User: A tryptophan on a strand, with a tyrosine close by, marks this site on a Knr4/Smi1-like domain-containing protein from Chitinophaga.

The target is: MRLKYLLFLEPYMDVLGKYEKLEGISEEEIEDLERAFNVTLPDAYKEYLLFFGKESGQLLTAYYTEIKYLPETRSEAIAALNFDDEKPGPKADINENYFLFGQWQGYVFYFFDCTEKHEDPPVYILRDSGEIILYKPSFSSFIKEDGLNPVIEASK

The starting minibinder is: MSIIAYPKLKYFASSGGKEEEELERILERLKKKKNPKPKDFAEVLEDLIELLKKVLEDPEGYGIDEEDVEYIRFKLAFITLVYKGDKEAYESQ

Predicted complex (target, then binder):
């Protein structure tokens, strides 16, 4: 299997796996995730899962993107949106078409809008304030800019 | 603060040496926050950066093997880069 969307990672696999191993999941496990979350996952994200989804090594250091975190990412985002216990009224929820694939430190959550099928979709941020920001034009650019480049810089 | 984020931050900042009591004390400030904000994380990250610097000044004093020293240097460089980004984002609001 060869990387397509994340081909830029190939020269750095030794760096990315230096301290923690790199391990993906199977296509069958990806199908299980799609059923569990009732979503069609983007092709570029499936590529991340195939090579890095179980153990991402140094890729996305300190981000919570490995599959073991997925079951709780949405509920944690909802909890973050609703932790102002002095705020009256109904609790905030998250659009069911948003697939939250990761988070940073419990107050920034990363998601795809899965309303439309995309090969390599934009990445959005949901902040704990409820603000939604178009963060990166594609998942591959997110992986390169947030996942890889800081690791390369920190490895100098 | 997310229950997931606290354990991973502890794991990331741990060097496996004698610094564990000081690390736990630093992270306890986040556990006590009912509703931690980016400022609260920035303060903790700053203290973690300083702890890692102290460990690197005397790794043998903390019981740290040379292989782990290299990984600690990576962690310090990475968290320093992240801290700058979070601080800039926070101040621009």
């Amino acid at each position: 299997m060869r990387l397509k969307y994340l081909l830029f990672l190939e020269p750095y696999m030794d760096v990315l796996g230096k301290y923690e191993k790199l391990e993906g999941i199977s296509e069958e496990e990806i199908e299980d995730l799609e059923r569990a979350f009732n979503v069609t996952l983007p092709d570029a994200y499936k590529e991340y899962l195939l090579f890095f989804g179980k153990e991402s090594g140094q890729l996305l250091t300190a981000y919570y993107t490995e599959i073991k975190y997925l079951p709780e990412t949405r509920s944690e985002a909802i909890a973050a949106l609703n932790f102002d216990d002095e705020k009256p009224g109904p609790k905030a929820d998250i659009n069911e078409n948003y697939f939250l694939f990761g988070q940073w430190q419990g107050y920034v959550f990363y998601f795809f809008d899965c309303t439309e099928k995309h090969e390599d979709p934009p990445v959005y941020i949901l902040r704990d304030s409820g603000e939604i920001i178009l963060y990166k034009p594609s998942f591959s650019s997110f992986i390169k800019e947030d996942g890889l480049n800081p690791v390369i810089e920190a490895s100098k | 603060m997310s229950i997931i984020a606290y354990p991973k931050l502890k794991y990331f900042a741990s060097s496996g040496g004698k610094e564990e009591e000081e690390l736990e004390r630093i992270l306890e400030r986040l556990k006590k926050k009912k509703n931690p904000k980016p400022k609260d994380f920035a303060e903790v990250l700053e203290d973690l950066i300083e702890l890692l610097k102290k460990v690197l000044e005397d790794p043998e004093g903390y019981g740290i093997d040379e292989e782990d020293v290299e990984y600690i240097r990576f962690k310090l460089a990475f968290i320093t880069l992240v801290y700058k980004g979070d601080k800039e984002a926070y101040e621009s609001q």

How do they meet?

Advisor: The binder's N-terminus and first helix lie along the target's Thr61 to Tyr64 loop. Its third helix faces target Gln105 and Tyr107, and its fourth runs from Tyr19 past Ala154 to that tryptophan, Trp104. Every structure and outcome here is computed, and none comes from an experiment. Mutations are always in the binder, and each variant builds on the running best.

User: Lys8, in the first helix, touches target Ala62 and Tyr64 and hydrogen-bonds to the Tyr63 backbone. Loop residue Lys37 has no lasting contact. If I introduce p.Lys8Ile/p.Lys37Leu, does predicted binding go down?

Advisor: Yes, it drops sharply, and no reliable pose emerges. Isoleucine cannot make lysine's side-chain hydrogen bond, which may matter, but either mutation could be responsible.

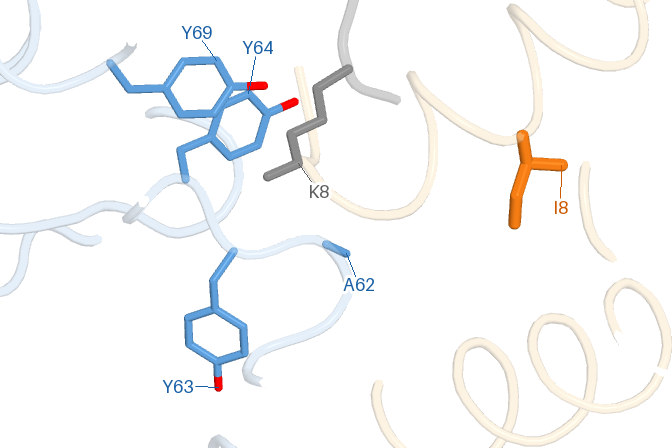
p.Lys8Ile laid onto the earlier pose near target Ala62, Tyr63 and Tyr64, with the old side chain gray, the new one orange and target residues blue. The close-ups each come from a single predicted structure, whose polar contacts are dashed; the text counts only contacts that most of the models share.

User: Does p.Lys8Asn alone hurt predicted binding?

Advisor: Yes, it hurts, and the binder again cannot be placed with confidence. Asparagine is polar but short, so this loop probably suits lysine's reach and charged tip.

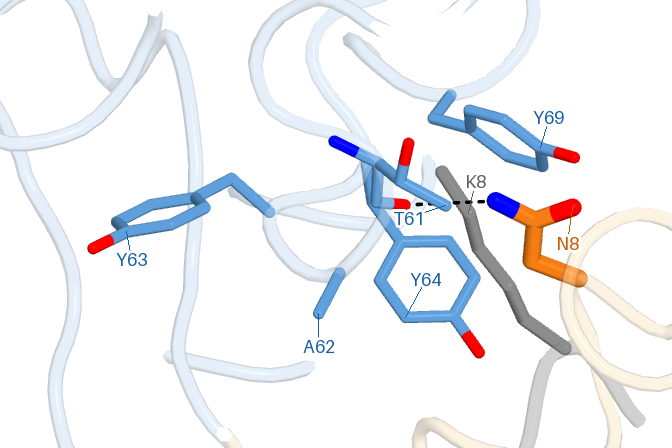
p.Lys8Asn near target Ala62, Tyr63 and Tyr64.

User: Ala5, in the N-terminal loop, touches target Gln105, and its backbone hydrogen-bonds to Tyr64. What would you anticipate from p.Ala5Tyr?

Advisor: A predicted decline, with the pose left uncertain. A large ring may not fit where the backbone comes so close to the target.

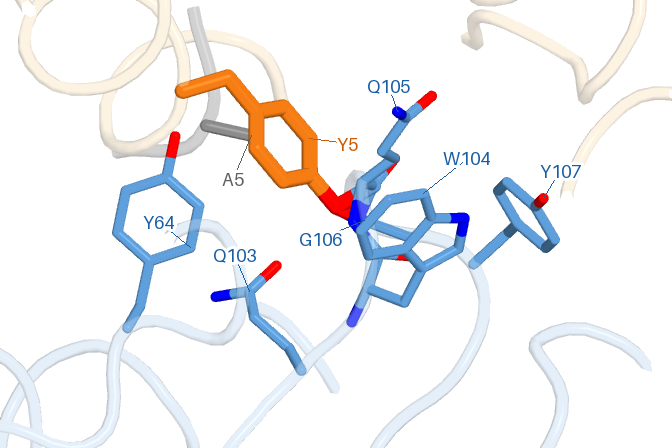
p.Ala5Tyr near target Tyr64 and Gln105.

User: In the fourth helix, Phe78 rests against target Thr61, Pro150 and Ala154, while Gly85 makes no regular contact. Does p.Phe78Met/p.Gly85Ala still hold on as well?

Advisor: Yes, and it is predicted to hold better, so it becomes the running best. Met78 keeps Pro150 and Ala154, and Ala85 grazes Trp104. Flexible methionine may settle more easily, and alanine generally steadies a helix, but their contributions cannot be separated.

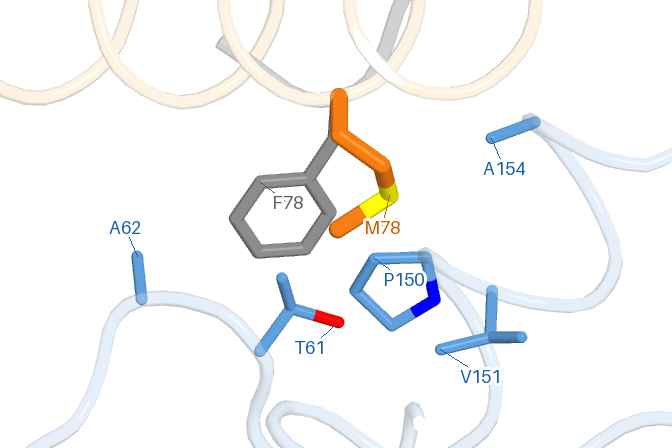
p.Phe78Met near target Thr61, Pro150 and Ala154.

User: Phe74, on the same helix, sits among target Tyr19, Gln58, Val151 and Ala154. Rank p.Phe74Glu against the running best: which binds more strongly?

Advisor: The running best, by a wide predicted margin. The variant has no dependable pose, probably because a carboxylate is costly to bury in this largely nonpolar patch.

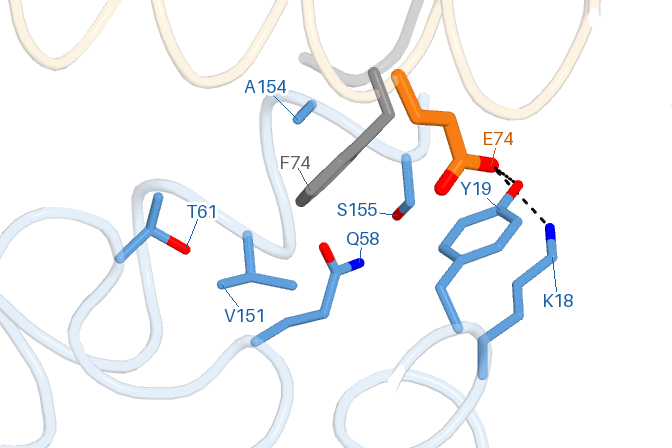
p.Phe74Glu near target Tyr19, Gln58, Val151 and Ala154.

User: Also on that helix, Tyr71 touches target Tyr19 and hydrogen-bonds to Glu20, and Leu81 touches Pro150. With p.Tyr71Trp/p.Leu81Glu, does binding go down?

Advisor: Yes, it falls steeply in the prediction. Trp71 keeps Tyr19 but not the Glu20 bond, and Glu81 leaves Pro150. The bulkier ring, the lost nonpolar contact or both could be at fault.

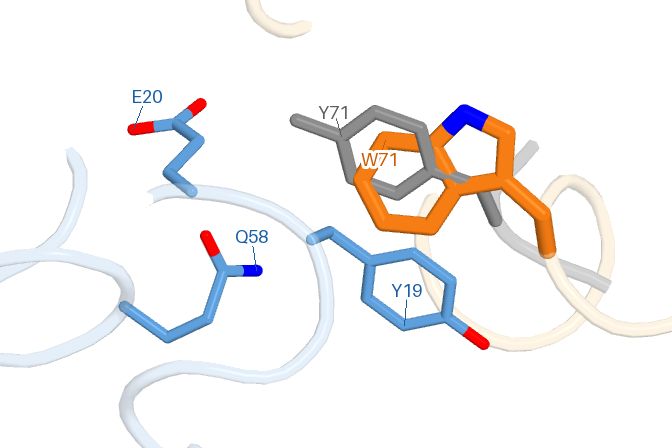
p.Tyr71Trp near target Tyr19, Glu20 and Gln58.

User: Lys8 now lies against target Tyr63, Tyr64 and Tyr69, hydrogen-bonding to the first two. Loop residue Asn35 touches Phe83. Does p.Lys8Pro/p.Asn35His hurt?

Advisor: Yes, modelled binding weakens. His35 keeps Phe83, but Pro8 loses its hold, and neighboring contacts with target Thr61, Tyr69 and Gln105 disappear. Proline, lacking both lysine's reach and a backbone NH, is the likelier cause.

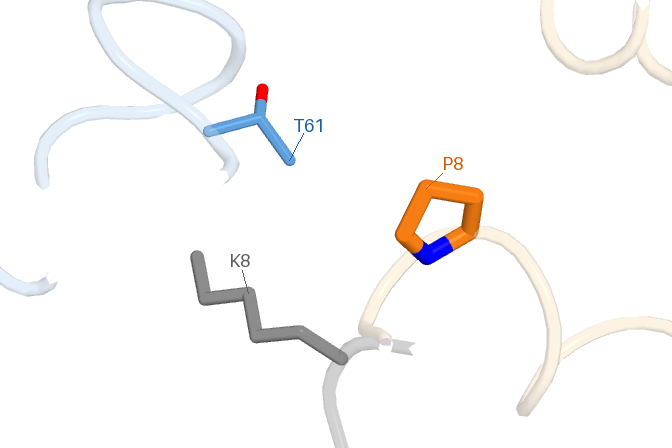
p.Lys8Pro near target Thr61, with the old binder laid onto the new pose.

User: Glu70, in the fourth helix, forms a salt bridge with target Lys18, and Phe74 fills its patch by Tyr19. What would you expect from p.Glu70Tyr/p.Phe74His?

Advisor: A large predicted decline. The binder shifts: Tyr70 meets Tyr19, Ala154 and Ser155 and hydrogen-bonds to Gln58, while His74 lies against Pro150, Val151 and Ala154. Links to target Tyr63, Phe83 and Asp128 are lost. Histidine may be too polar here, though the tyrosine could also drive the shift.

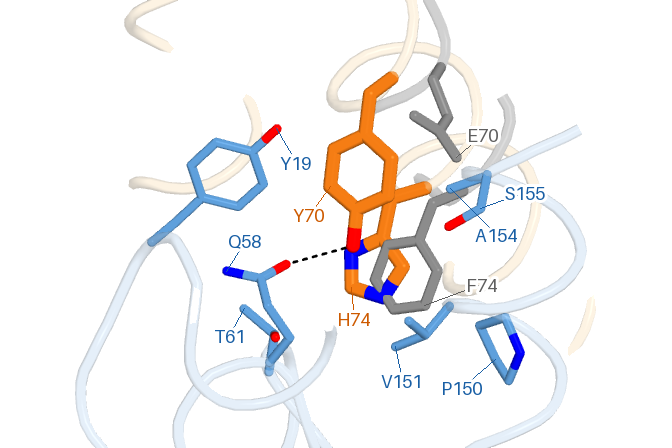
p.Glu70Tyr/p.Phe74His near target Tyr19, Gln58 and Ala154, with the old binder laid onto the new pose.

User: Phe41, in the third helix, leans on target Gln105 and Tyr107. Ala89, in the fourth, just brushes Tyr107. Does p.Phe41Lys/p.Ala89Val hold on as well?

Advisor: No, it is predicted to hold less well. Lys41 still touches Tyr107 and hydrogen-bonds to the Gln105 backbone, and Val89 skims Val108. The bond from binder Asp86 to Gln105 goes, as does the salt bridge from binder Lys37 to Asp128. Losing the flat ring is a plausible cause, though not isolated.

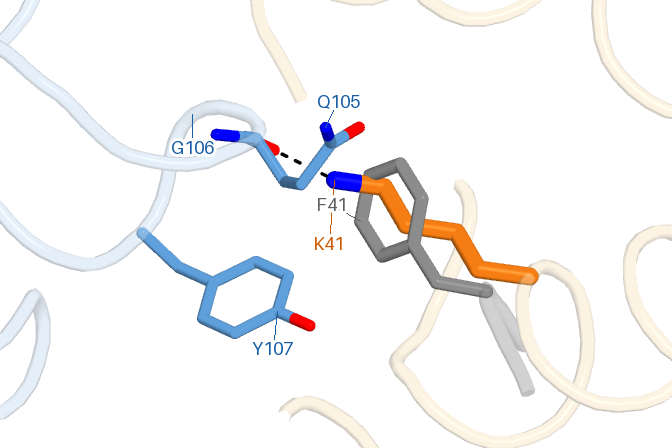
p.Phe41Lys near target Gln105, Gly106 and Tyr107.

User: Tyr11, in the first helix, has no consistent partner. Which binds more strongly, p.Tyr11Arg or the running best?

Advisor: Neither; their predictions look equivalent, so Tyr11 stays. Arg11 forms a salt bridge with target Glu20 but also approaches Lys68, and the attraction and repulsion may cancel.

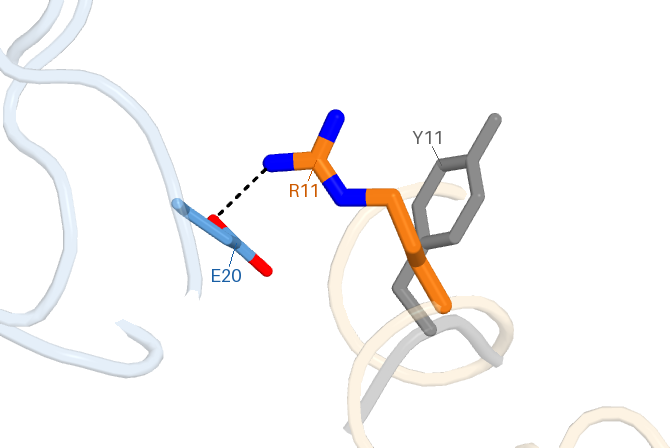
p.Tyr11Arg near target Glu20.

User: Pro38, in the third helix, sits against target Tyr107, and Phe74 against Tyr19 and Val151. If I introduce p.Pro38Ala/p.Phe74Glu, does binding go down?

Advisor: Yes, predicted binding drops heavily, without a trustworthy pose. p.Phe74Glu does that alone, so this says little about Ala38.

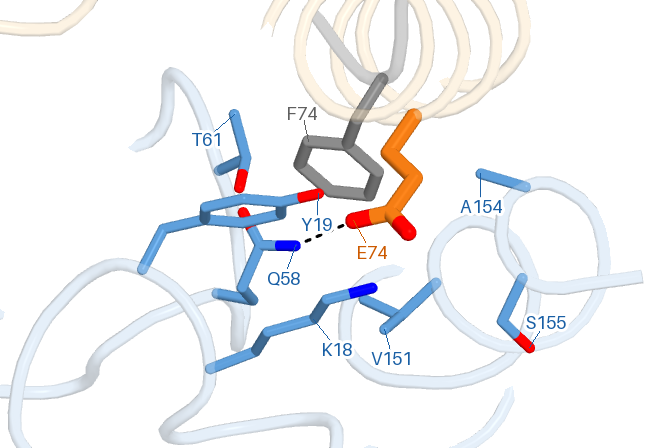
p.Phe74Glu near target Tyr19, Gln58, Val151 and Ala154.

User: Pro38 and Ala89 both meet target Tyr107, the alanine only lightly. Does p.Pro38Asn/p.Ala89Pro hurt?

Advisor: Yes, badly, according to the prediction. Asn38 loses contact, Pro89 meets Ile133, and the binder slides, giving up links to target Tyr63, Tyr69 and Gln105. Pro38's ring may suit the tyrosine face, and a new proline may distort the fourth helix.

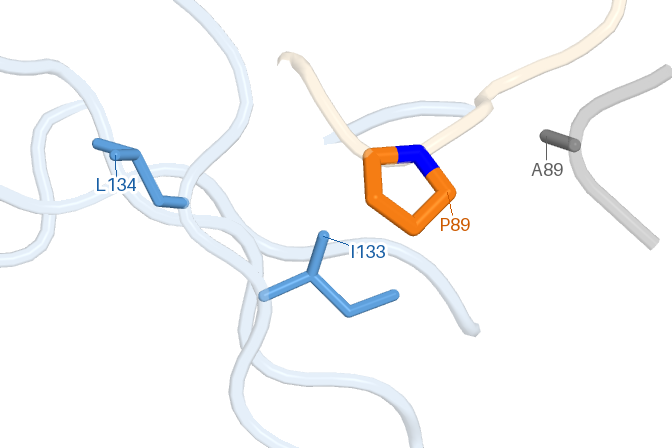
p.Ala89Pro near target Ile133 and Leu134, with the old binder laid onto the new pose.

User: Glu70 pairs with target Lys18. What would you anticipate from p.Glu70Asp?

Advisor: Essentially no predicted change, and Glu70 stays. The shorter Asp70 loses the salt bridge and only grazes Tyr19, while binder Tyr11 gains a hydrogen bond to Gln58. The bridge appears dispensable.

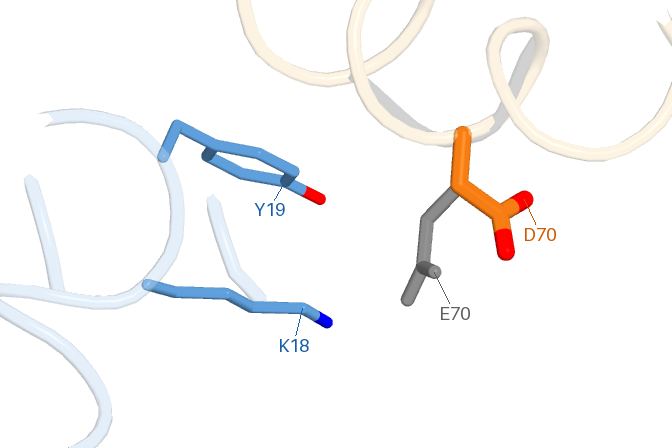
p.Glu70Asp near target Lys18 and Tyr19.

User: Leu45, in the third helix, just reaches target Gln105. Tyr71 touches Tyr19 and bonds to Glu20. Does p.Leu45Gln/p.Tyr71His hold on as well?

Advisor: Yes, and far better in the prediction, making it the running best. Gln45 still only brushes Gln105, and His71 keeps Tyr19 without the Glu20 bond. Elsewhere, binder Lys8 gains contact with Ala62 and a salt bridge with Glu66, while binder Ile4 and Ala5 lose their backbone bonds to Tyr64. The local contacts do not explain the gain, and neither mutation can be credited alone. Since histidine also lacks the Glu20 bond, its loss is unlikely to explain the Trp71 variant's decline.

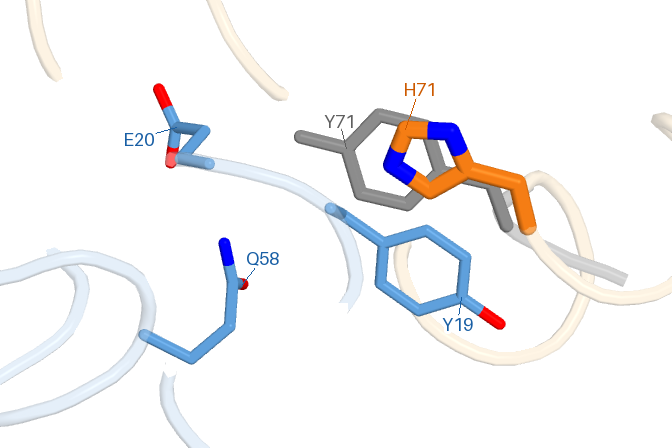
p.Tyr71His near target Tyr19, Glu20 and Gln58.

User: Phe12, in the first helix, touches target Thr61. How does p.Phe12Met rank against the running best?

Advisor: The variant is predicted to bind more strongly and takes over as the running best. Met12 reaches both Thr61 and Ala62, and binder Tyr11 now meets Thr61 too. A flexible nonpolar chain probably follows this loop better than a rigid ring.

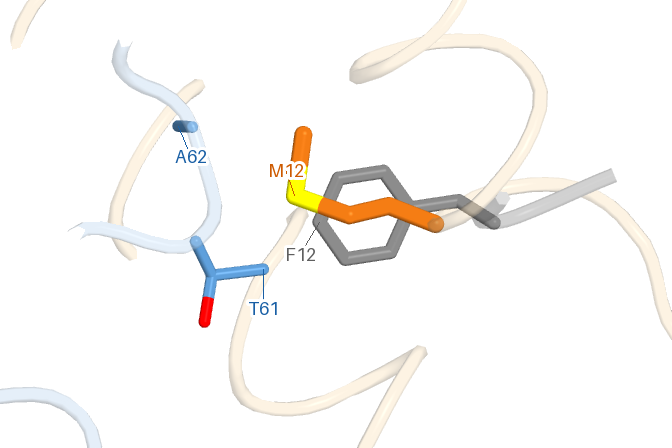
p.Phe12Met near target Thr61 and Ala62.

User: Phe41 still lies against target Gln105 and Tyr107. If I introduce p.Phe41His, does binding go down?

Advisor: Yes, the predicted drop is large. His41 touches both residues and adds hydrogen bonds to Gln105, but binder Gln45 loses the bond it makes to Gln105 in the running best. Phenylalanine's larger nonpolar face seems worth more than the new bonds.

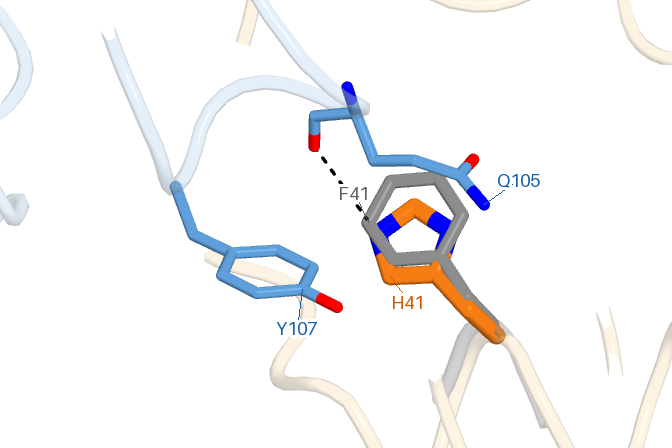
p.Phe41His near target Gln105 and Tyr107.

User: Pro38 and Phe41 share target Tyr107. Does p.Pro38Tyr/p.Phe41Ser hurt?

Advisor: Yes, modelled binding is much weaker. Both new residues touch Tyr107 and Ser41 hydrogen-bonds to Gln105, yet the binder moves and its Lys8 lets go of Ala62 and Tyr64. This fits a dislike of polar residues at 41, though Tyr38 may contribute.

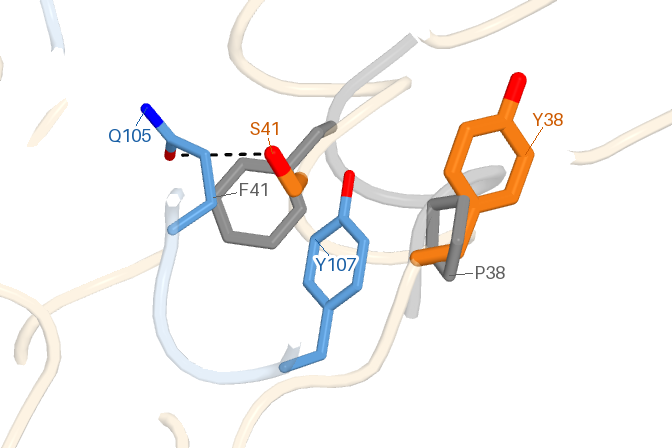
p.Pro38Tyr/p.Phe41Ser near target Gln105 and Tyr107.

User: Pro7, in the first helix, rests on target Tyr64, and Ala77, in the fourth, on Ala154. What would you expect from p.Pro7Val/p.Ala77Lys?

Advisor: A large predicted decline, with a different pose. Val7 loses contact, while Lys77 touches Ala154 and hydrogen-bonds to the Lys156 backbone. Lysine may crowd a close approach between helices, or Tyr64 may need the proline ring.

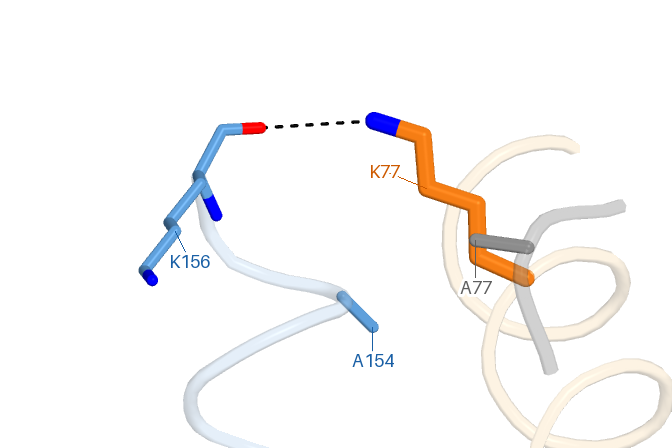
p.Ala77Lys near target Ala154 and Lys156.

User: Which design comes out on top?

Advisor: The one carrying p.Phe12Met/p.Leu45Gln/p.Tyr71His/p.Phe78Met/p.Gly85Ala. It is predicted to bind far better than the start, with a confidently modelled interface.

Its sequence is: MSIIAYPKLKYMASSGGKEEEELERILERLKKKKNPKPKDFAEVQEDLIELLKKVLEDPEGYGIDEEDVEHIRFKLAMITLVYKADKEAYESQ

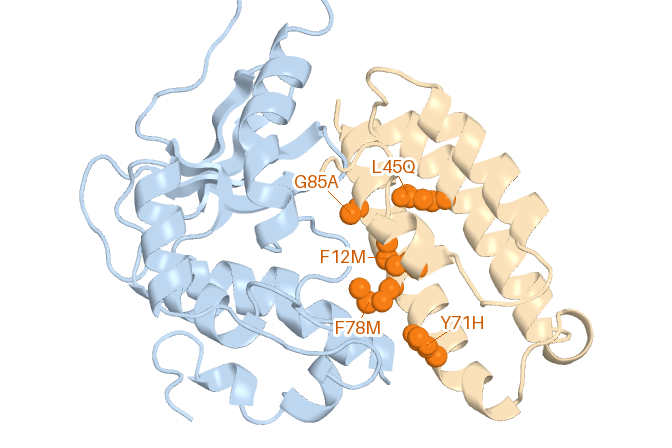
The final complex, with the target pale blue, the binder pale orange and side chains that differ from the start as orange spheres.

User: So what does this target want from a binder?

Advisor: The predictions favor nonpolar rings at binder positions 41 and 74: Phe41 against target Gln105 and Tyr107, and Phe74 among Tyr19, Gln58, Val151 and Ala154. Along the target's Thr61 to Glu66 loop, they favor a long, positive Lys8 and a flexible, nonpolar Met12.

Gln45 with His71, and Met78 with Ala85, are supported only as pairs. Pro7, Pro38, Ala77 and Leu81 look worth keeping, though each is changed only alongside another mutation. Binder Asp86 hydrogen-bonds to target Trp104, Gln105 and Tyr107, but no variant tests it. Positions 11 and 70 tolerate arginine and aspartate, respectively.

The predictions argue against polar or charged residues at 41 and 74, shorter side chains at 8, and bulk at 5 in the starting pose. Extra hydrogen bonds or salt bridges do not by themselves improve predicted binding, especially when they cost a nonpolar contact or displace the binder.